# Mutating a minibinder against a Nudix hydrolase domain

The target is a Nudix hydrolase domain-containing protein from the Parcubacteria group of bacteria.

Target sequence: MIKGYDFIGIAAIPFLHDGKGKYLVGLRTDKCRDEHFTWEPLGGGGVKFGEKIEDAIKREVKEETGSEPFNLEYLGMREPIREHDGKKTHWIAFDYRAEVNPDEVKIMEPDKCAEIRWCTIEEIPTPRHSQFDLFLESYKNKL

The binder is a helical miniprotein of 63 residues.

Starting design: QPPTAEEYEAFLRKAGLTDAEVAEFRRIVEVSGIANDPDKLRELYEQMMKGAGKADQIEAAMQ

Computed backbone of the complex, before any changes:
């Protein structure tokens, strides 16, 4: 059984920041499942059975950036129902802001992430992942 | 026969993308190592056009 395909998946999506008005974005490679060469946040992923949502954020951020997030702030929930290769996916995403120390951040998964960049909201490069555009629109008054 | 990275840069400019947007295309080609992969270059070109709100001009700019 595949999470998000055969049953509803729970995702935790942090938008990592430096506490000084800059946010972390990463460039997706051609080894990603879809939406290649688009910018997105780092540290998002599925919540495991028996795992609390904020612990999933800490695990994924460590796995993707090597850093330990703190000052986690809940932003809201999204419920994307999408289609990939003719098959529906259904996720419930719990969205956060989370602070990291920029000096700790590195690309831990270079196969999937070609580059990272610290930017203000206004500086976020294009093209962006479709779900990242939706995230930004939903939370621009809280970022 | 497929367009080169430099030819795609010209198509982006023809469509009205800014110098900064064209520089971003070039940067992504370099960091992704796709300069010699026609399918990946086409995909990036299309993503840049879509991100600039010019999806309807993808084919026309290549003329």
């Amino acid at each position: 059984m595949i999470k998000g395909y055969d049953f509803i998946g729970i995702a935790a999506i942090p938008f990592l920041h430096d506490g000084k008005g800059k946010y972390l974005v990463g460039l997706r490679t051609d080894k990603c499942r879809d939406e290649h060469f688009t910018w997105e946040p780092l540290g998002g992923g599925g919540v495991k059975f028996g795992e609390k949502i904020e612990d999933a954020i800490k695990r994924e951020v460590k796995e993707e950036t090597g850093s330990e997030p703190f000052n986690l702030e809940y932003l809201g929930m999204r419920e994307p129902i999408r289609e990939h290769d003719g098959k529906k996916t259904h996720w419930i995403a719990f969205d956060y802001r989370a602070e990291v120390n920029p000096d700790e951040v590195k690309i831990m998964e270079p196969d999937k992430c070609a580059e990272i960049r610290w930017c203000t909201i206004e500086e976020i490069p294009t093209p962006r992942h479709s779900q990242f555009d939706l995230f930004l629109e939903s939370y621009k008054n809280k970022l | 026969q497929p367009p080169t990275a430099e030819e795609y840069e010209a198509f982006l400019r023809k469509a009205g993308l800014t110098d900064a947007e064209v520089a971003e295309f070039r940067r992504i080609v370099e960091v992704s190592g796709i300069a010699n992969d026609p399918d990946k270059l086409r995909e990036l070109y299309e993503q840049m056009m879509k991100g600039a709100g010019k999806a309807d001009q993808i084919e026309a700019a290549m003329q």

The site is built mostly from strands and loops. It offers nonpolar surface at target L27, F37, W39 and P127, alongside polar H36 and charged D30, E115 and R117. The binder faces it with helices 2 and 3 and the loop between them.

All structures and binding outcomes here are computational predictions, not measurements. Each candidate is made from the best design so far and compared with it.

## 1. What does V31Y do on helix 2?

V31Y lowers predicted affinity. Binder V31 only grazes target L27, A114 and E115, and with tyrosine there the binder has no reliable placement on the target. A lightly touching residue does not necessarily have spare room around it, and the large ring may simply not fit.

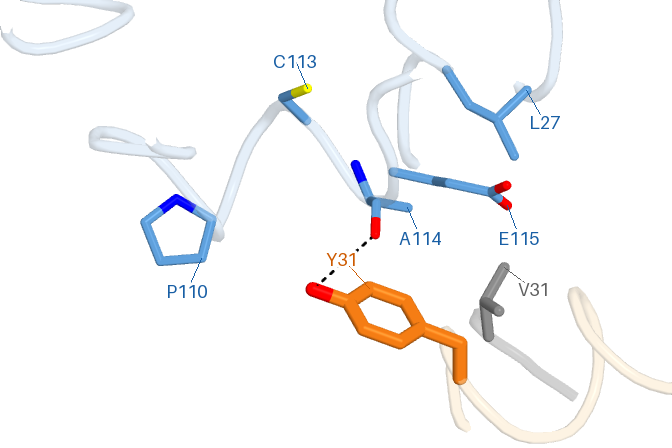
V31Y near target L27, A114 and E115, with the old side chain in gray, the new one in orange and target residues in blue. The close-ups each come from a single predicted structure, whose polar contacts are dashed; the discussion ignores those that don't recur across predictions.

## 2. How does the complex respond to K40A+L44I?

With K40A+L44I, computed binding goes down. On binder helix 3, K40 lies against target D30 and F37 and forms a salt bridge with D30, while L44 also touches F37. The candidate's position is too uncertain to read new contacts. Alanine removes the charge and most of the chain, and isoleucine moves a branch toward the backbone, so either mutation could loosen the fit around F37.

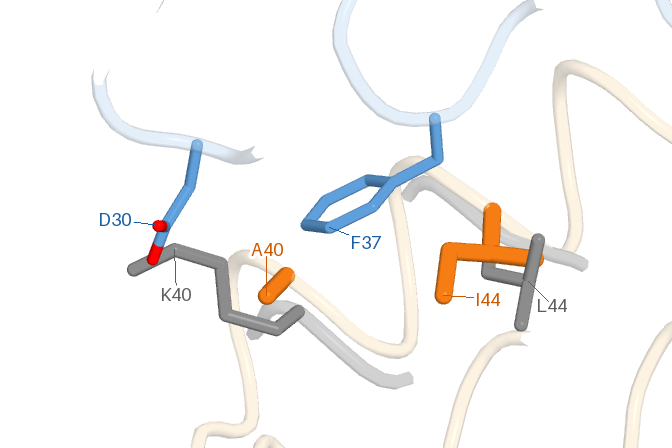
K40A+L44I beside target D30 and F37.

## 3. What happens when I28F puts a ring at position 28?

I28F is predicted to destabilize the complex. Binder I28, on helix 2, nestles against target L27 and F37, whereas the phenylalanine version has no dependable binding geometry. Both side chains are hydrophobic, which suggests that size and shape matter here.

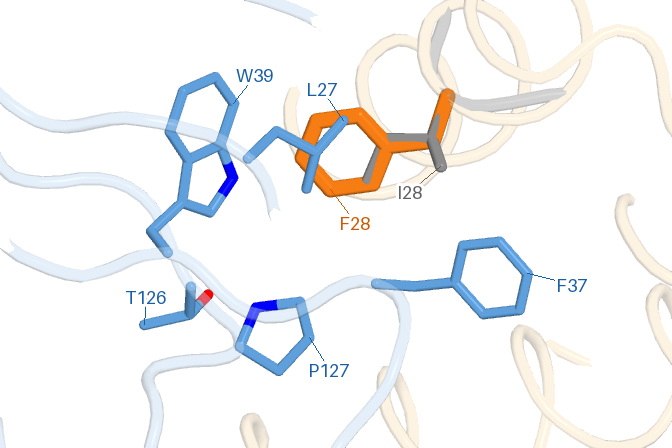
I28F overlaid on the earlier design's pose, near target L27, F37 and W39.

## 4. What comes of trading an acid for a ring in E24F?

The modelled interaction gets weaker with E24F. Binder E24, on helix 2, hydrogen bonds to target W39 and forms a salt bridge with R117. The new arrangement is unresolved, but phenylalanine can supply neither interaction, and their loss is a likely cause.

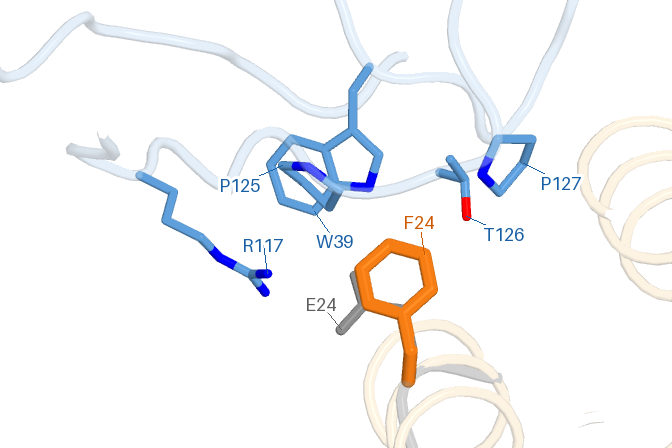
E24F overlaid on the earlier design's pose, near target W39, R117 and P125.

## 5. How does R27M+Q47E+M48F fare?

R27M+Q47E+M48F is expected to be a weaker binder. Binder R27, on helix 2, pairs with target E115 but also sits near the positive R117. On helix 3, Q47 and M48 rest against target P127. The candidate removes a positive charge, adds a negative one and introduces a rigid ring. With no trustworthy structure of the complex, these effects cannot be separated.

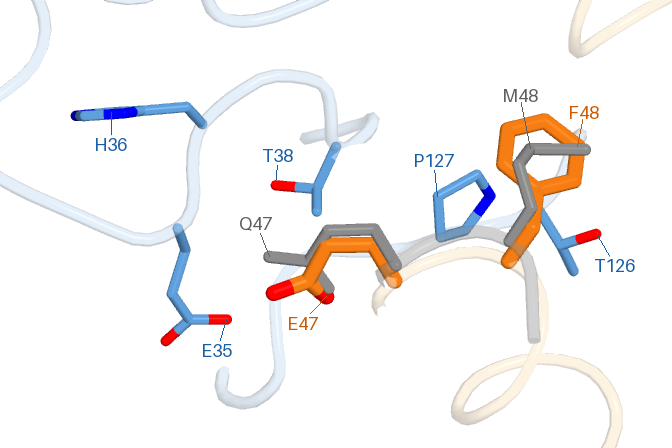
The Q47E and M48F mutations near target E35, T38 and P127.

## 6. What is the effect of S32Y+K40Y+E43N?

Predicted affinity is lower for S32Y+K40Y+E43N. Binder S32, on helix 2, just brushes target F37; K40 pairs with target D30; and E43, on helix 3, hydrogen bonds to target H36 while touching F37. No clear docking emerges for the candidate. Two tyrosines might crowd F37, although losing the lysine's charge or shortening position 43 could also contribute.

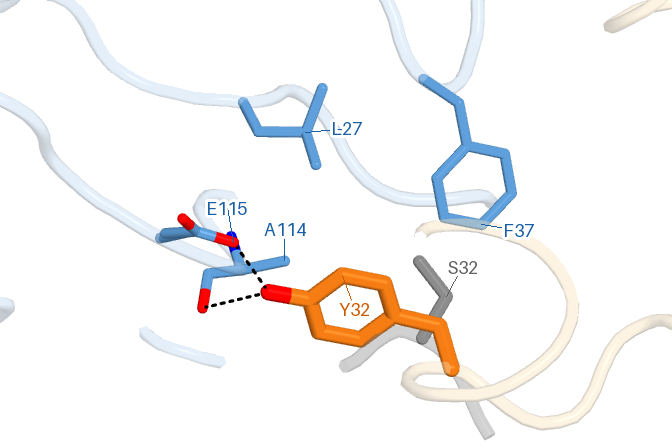
The S32Y mutation among target L27, F37, A114 and E115.

## 7. What follows when K40S+E43Q removes two charges?

K40S+E43Q weakens the modelled interaction, so the starting design remains the best design so far. Serine cannot reproduce the salt bridge from binder K40 to target D30, and offers little surface to F37. Glutamine could in principle keep the hydrogen bond from binder E43 to target H36, but the new contacts are uncertain. The shortened residue 40 is a plausible cause, though it is not tested alone.

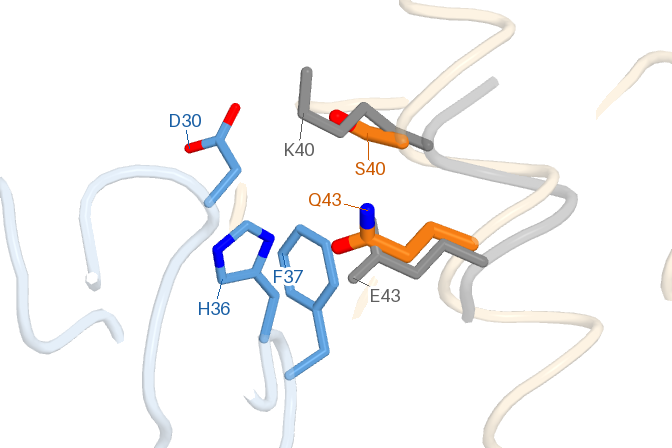
K40S+E43Q beside target D30, H36 and F37.

## 8. What does R27H do beside two charged target residues?

R27H makes predicted affinity much higher, and this candidate becomes the best design so far. Binder R27 forms a salt bridge with target E115 at the price of approaching R117, another positive charge. H27 instead hydrogen bonds to E115 and lies against it. Elsewhere, binder S32 now makes fuller contact with target F37.

Histidine is shorter than arginine and mostly uncharged at neutral pH, so it probably keeps a useful partner while relieving repulsion. A salt bridge has to be judged together with the charges around it.

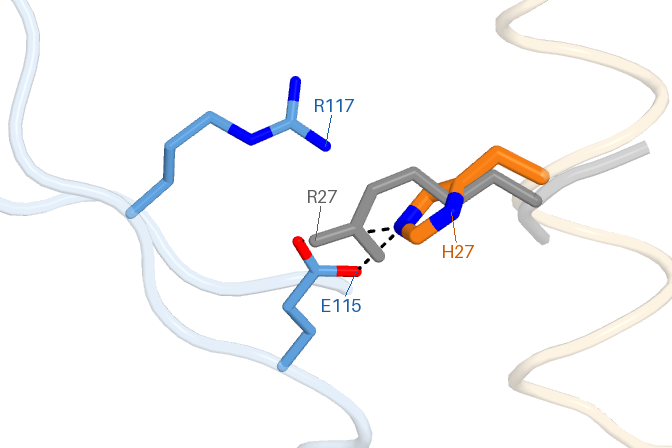
R27H beside target E115 and R117.

## 9. How does K40M+E43Q+L44M affect the helix 3 face?

Computed binding drops sharply with K40M+E43Q+L44M. In the best design so far, binder K40 touches target D30 and F37, E43 hydrogen bonds to H36, and L44 meets F37. The candidate cannot be placed with confidence. Flexible methionine may support the target ring less well than leucine does at position 44, but any of the three mutations could be responsible.

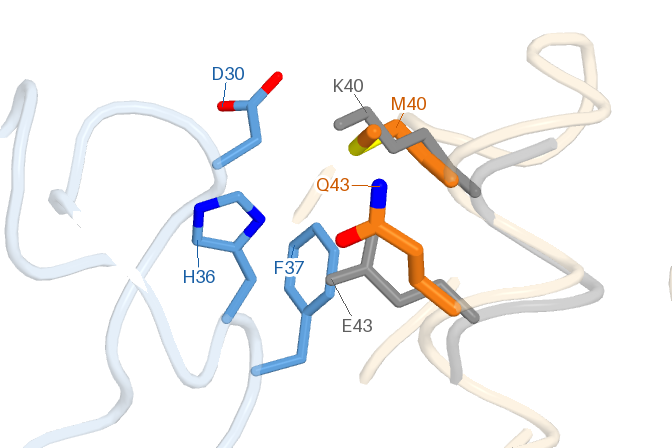
The K40M and E43Q mutations near target D30, H36 and F37.

## 10. What changes with E43A+Q47H?

E43A+Q47H is expected to be a far weaker binder. Binder H47 touches target T38 and P127, just as Q47 does. A43, however, has no lasting contact with the target, so the hydrogen bond to H36 disappears, and binder L44 also loses its contact with F37. This points toward position 43 helping to seat helix 3, without excluding a cost from the histidine.

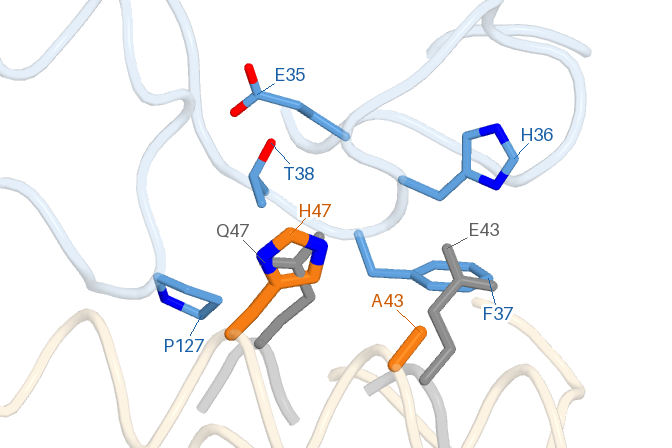
E43A+Q47H near target H36, F37, T38 and P127.

## 11. How do the charged side chains of K40R+L44E+M48R fare?

K40R+L44E+M48R is predicted to destabilize the complex greatly. Binder K40 contacts target D30 and F37, while L44 and M48 cover target F37 and P127, respectively. No reliable structure shows where their replacements go. Burying a charge against nonpolar surface strips away water with little in return, which may explain the result.

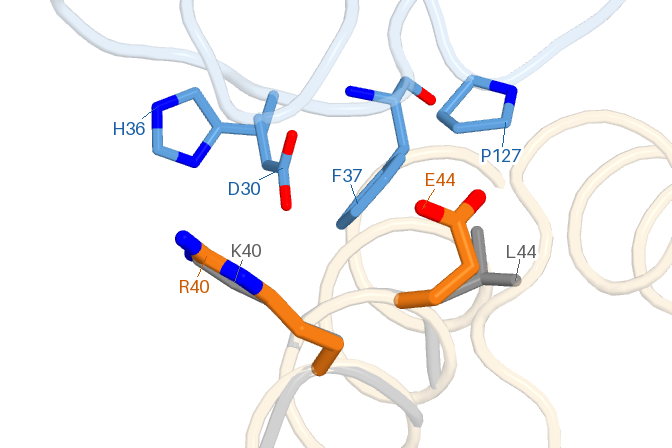
The K40R and L44E mutations overlaid on the earlier design's pose, near target D30, H36, F37 and P127.

## 12. What does S32R do at position 32?

S32R gives much lower predicted affinity. Binder S32 lies against target F37, whereas R32 gives up that contact, touches T29 and forms a salt bridge with D30. These contacts do not readily explain so large a loss. They do show that a new salt bridge is no guarantee of a better prediction.

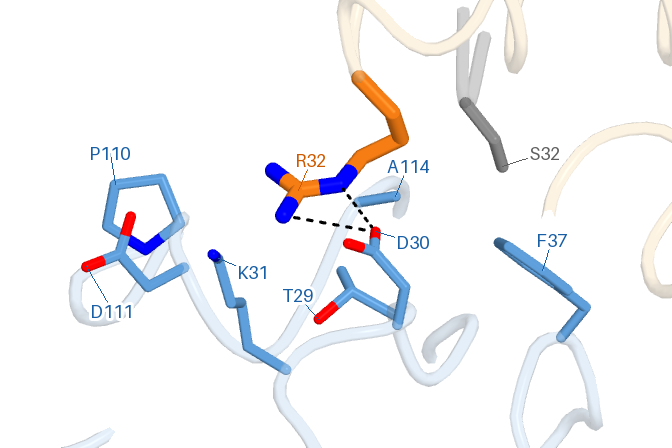
S32R near target T29, D30, F37 and A114.

## 13. How does the interface respond to L44Y?

The modelled interaction gets far weaker with L44Y. Like the leucine it replaces, binder Y44 touches target F37. However, binder I28 and S32 both lose contact with that ring, and E24 loses its hydrogen bond to target W39. The larger side chain on helix 3 appears to keep its own contact while displacing helix 2.

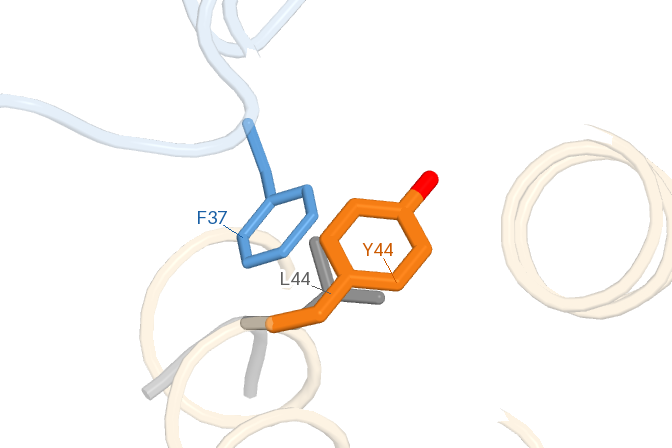
L44Y beside target F37.

## 14. What happens with the compact side chain of E24V?

E24V sends computed binding down steeply. Valine can make neither the hydrogen bond to target W39 nor the salt bridge to R117 that binder E24 provides, and the candidate has no well-defined position on the target. Small and large hydrophobic replacements have now both fared poorly, suggesting that the polar interactions matter.

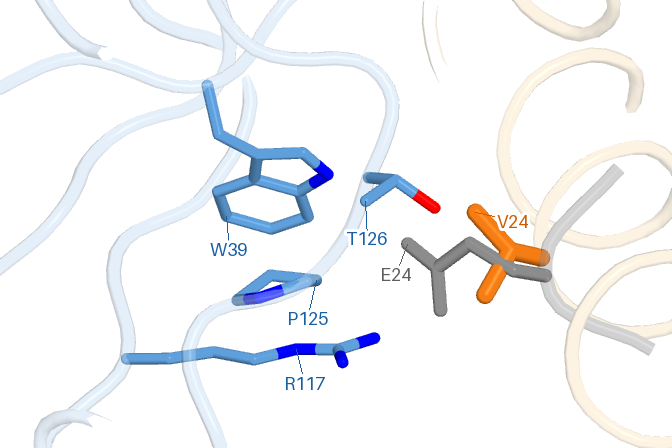
E24V near target W39, R117, P125 and T126.

## 15. What does S32R+E43D+G51S do as a set?

S32R+E43D+G51S raises predicted affinity and becomes the best design so far, with H27 retained. Binder R32 again touches target T29 and pairs with D30, but this time it also lies against F37 and A114. The shorter D43 keeps the hydrogen bond to target H36 and touches F37. On helix 3, where G51 has no steady contact, S51 meets target P127 and hydrogen bonds to the backbone of R128. Binder E24 also gains packing against target W39 and P125.

Since S32R alone is strongly unfavorable, E43D, G51S or both must make the difference. They may let the arginine settle differently, or simply outweigh its cost.

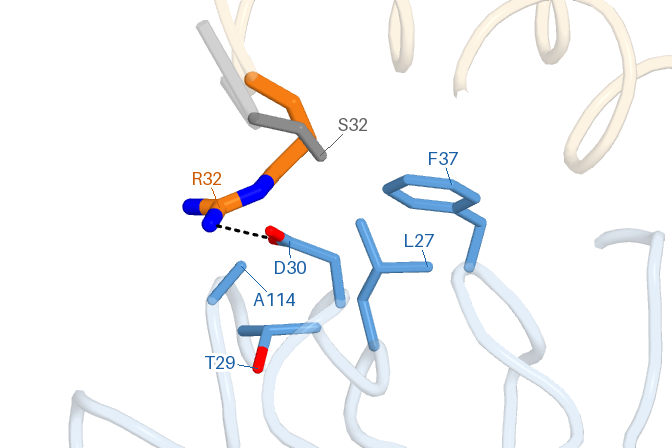
The S32R mutation among target L27, T29, D30, F37 and A114.

## 16. What is the result of K40L+M48A?

K40L+M48A is predicted to stabilize the complex, and both mutations are carried into the best design so far. Binder L40 loses the lysine's salt bridge but still rests against target D30 and F37. A48 only skims target P127, which M48 contacts more fully.

Binder R32 already pairs with D30, so a second positive charge may be dispensable, leaving leucine as a good nonpolar neighbor for F37. Likewise, S51 may make a long side chain near P127 less necessary. Neither mutation is tested alone, so the gain belongs to the pair.

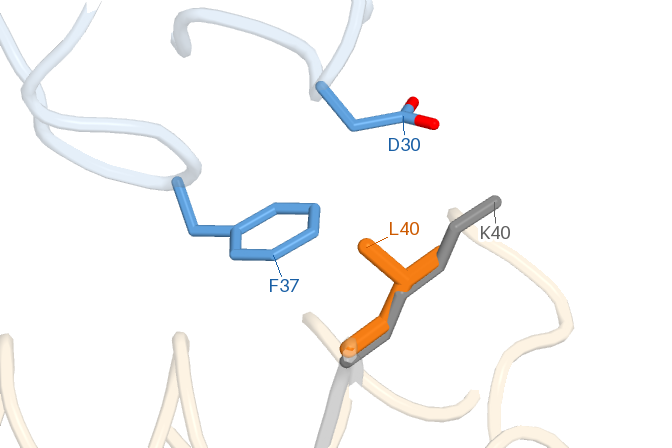
The K40L mutation beside target D30 and F37.

## 17. How does the hydrophobic exchange I28L+L44F turn out?

Predicted affinity is far lower with I28L+L44F. Binder I28 touches target L27 and F37, and L44 meets the same F37 ring; after mutation, the docking is uncertain. Together with I28F and L44Y, this suggests a closely fitted patch with little room for an added ring, though the altered branching at position 28 may also matter.

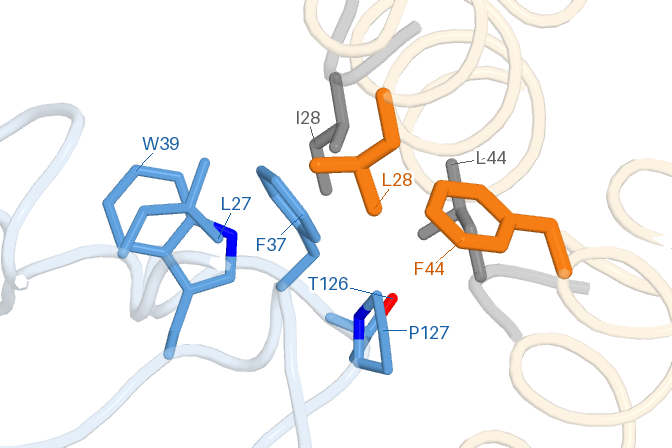
I28L+L44F near target L27, F37, W39 and P127.

## 18. What does histidine do in E24H?

E24H makes the modelled interaction much weaker and is not kept. Binder E24 lies against target W39 and P125, hydrogen bonds to W39 and pairs with R117. The histidine's contacts cannot be assigned reliably. It can form hydrogen bonds, but like phenylalanine and valine it lacks the negative charge, which is probably central to this position.

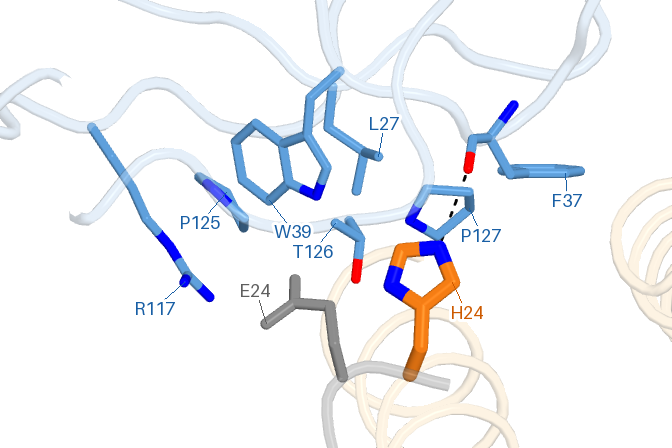
E24H near target W39, R117 and P125.

## The final design

The best design overall is candidate 16, which carries R27H+S32R+K40L+E43D+M48A+G51S. It is expected to be a much stronger binder than the starting design, and its interface is predicted with confidence.

Final sequence: QPPTAEEYEAFLRKAGLTDAEVAEFRHIVEVRGIANDPDLLRDLYEQAMKSAGKADQIEAAMQ

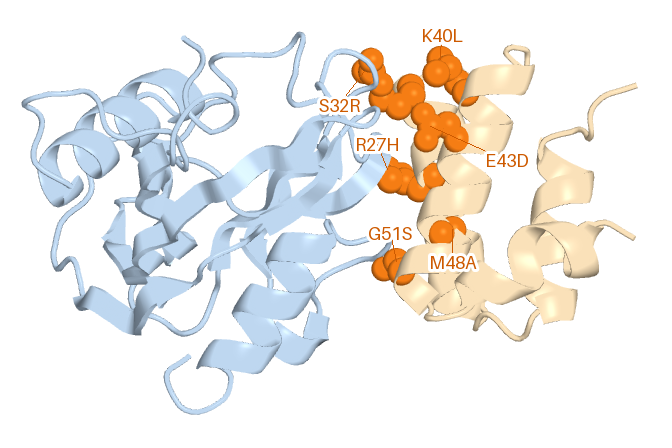
The whole final complex, with the target in pale blue, the binder in pale orange and side chains that differ from the start as orange spheres.

## What this target wants from a binder

The predictions favor a close, largely aliphatic fit around target F37, supplied by binder I28, L40, L44 and the loop residue I34, with I28 also reaching target L27. Every candidate that alters I28 or L44 fares worse, as does every one that adds phenylalanine or tyrosine to the interface.

Around this center, the predictions favor well-matched polar groups. Binder position 24 calls for glutamate to engage target W39 and R117. At position 27, histidine against target E115 gives the clearest gain from a single mutation. Position 43 does best with an acid that hydrogen bonds to target H36, while Q47 lies along target E35, T38 and P127.

Other preferences are supported only in combination. Binder R32, paired with target D30, is favored together with D43 and with S51, which reaches the target backbone at R128. On that background, L40 and the small A48 are favored as a pair.

The predictions argue against bulky rings near target F37, charges in place of the nonpolar residues at binder positions 44 and 48, a positive side chain close to target R117, and loss of the acid at binder position 24.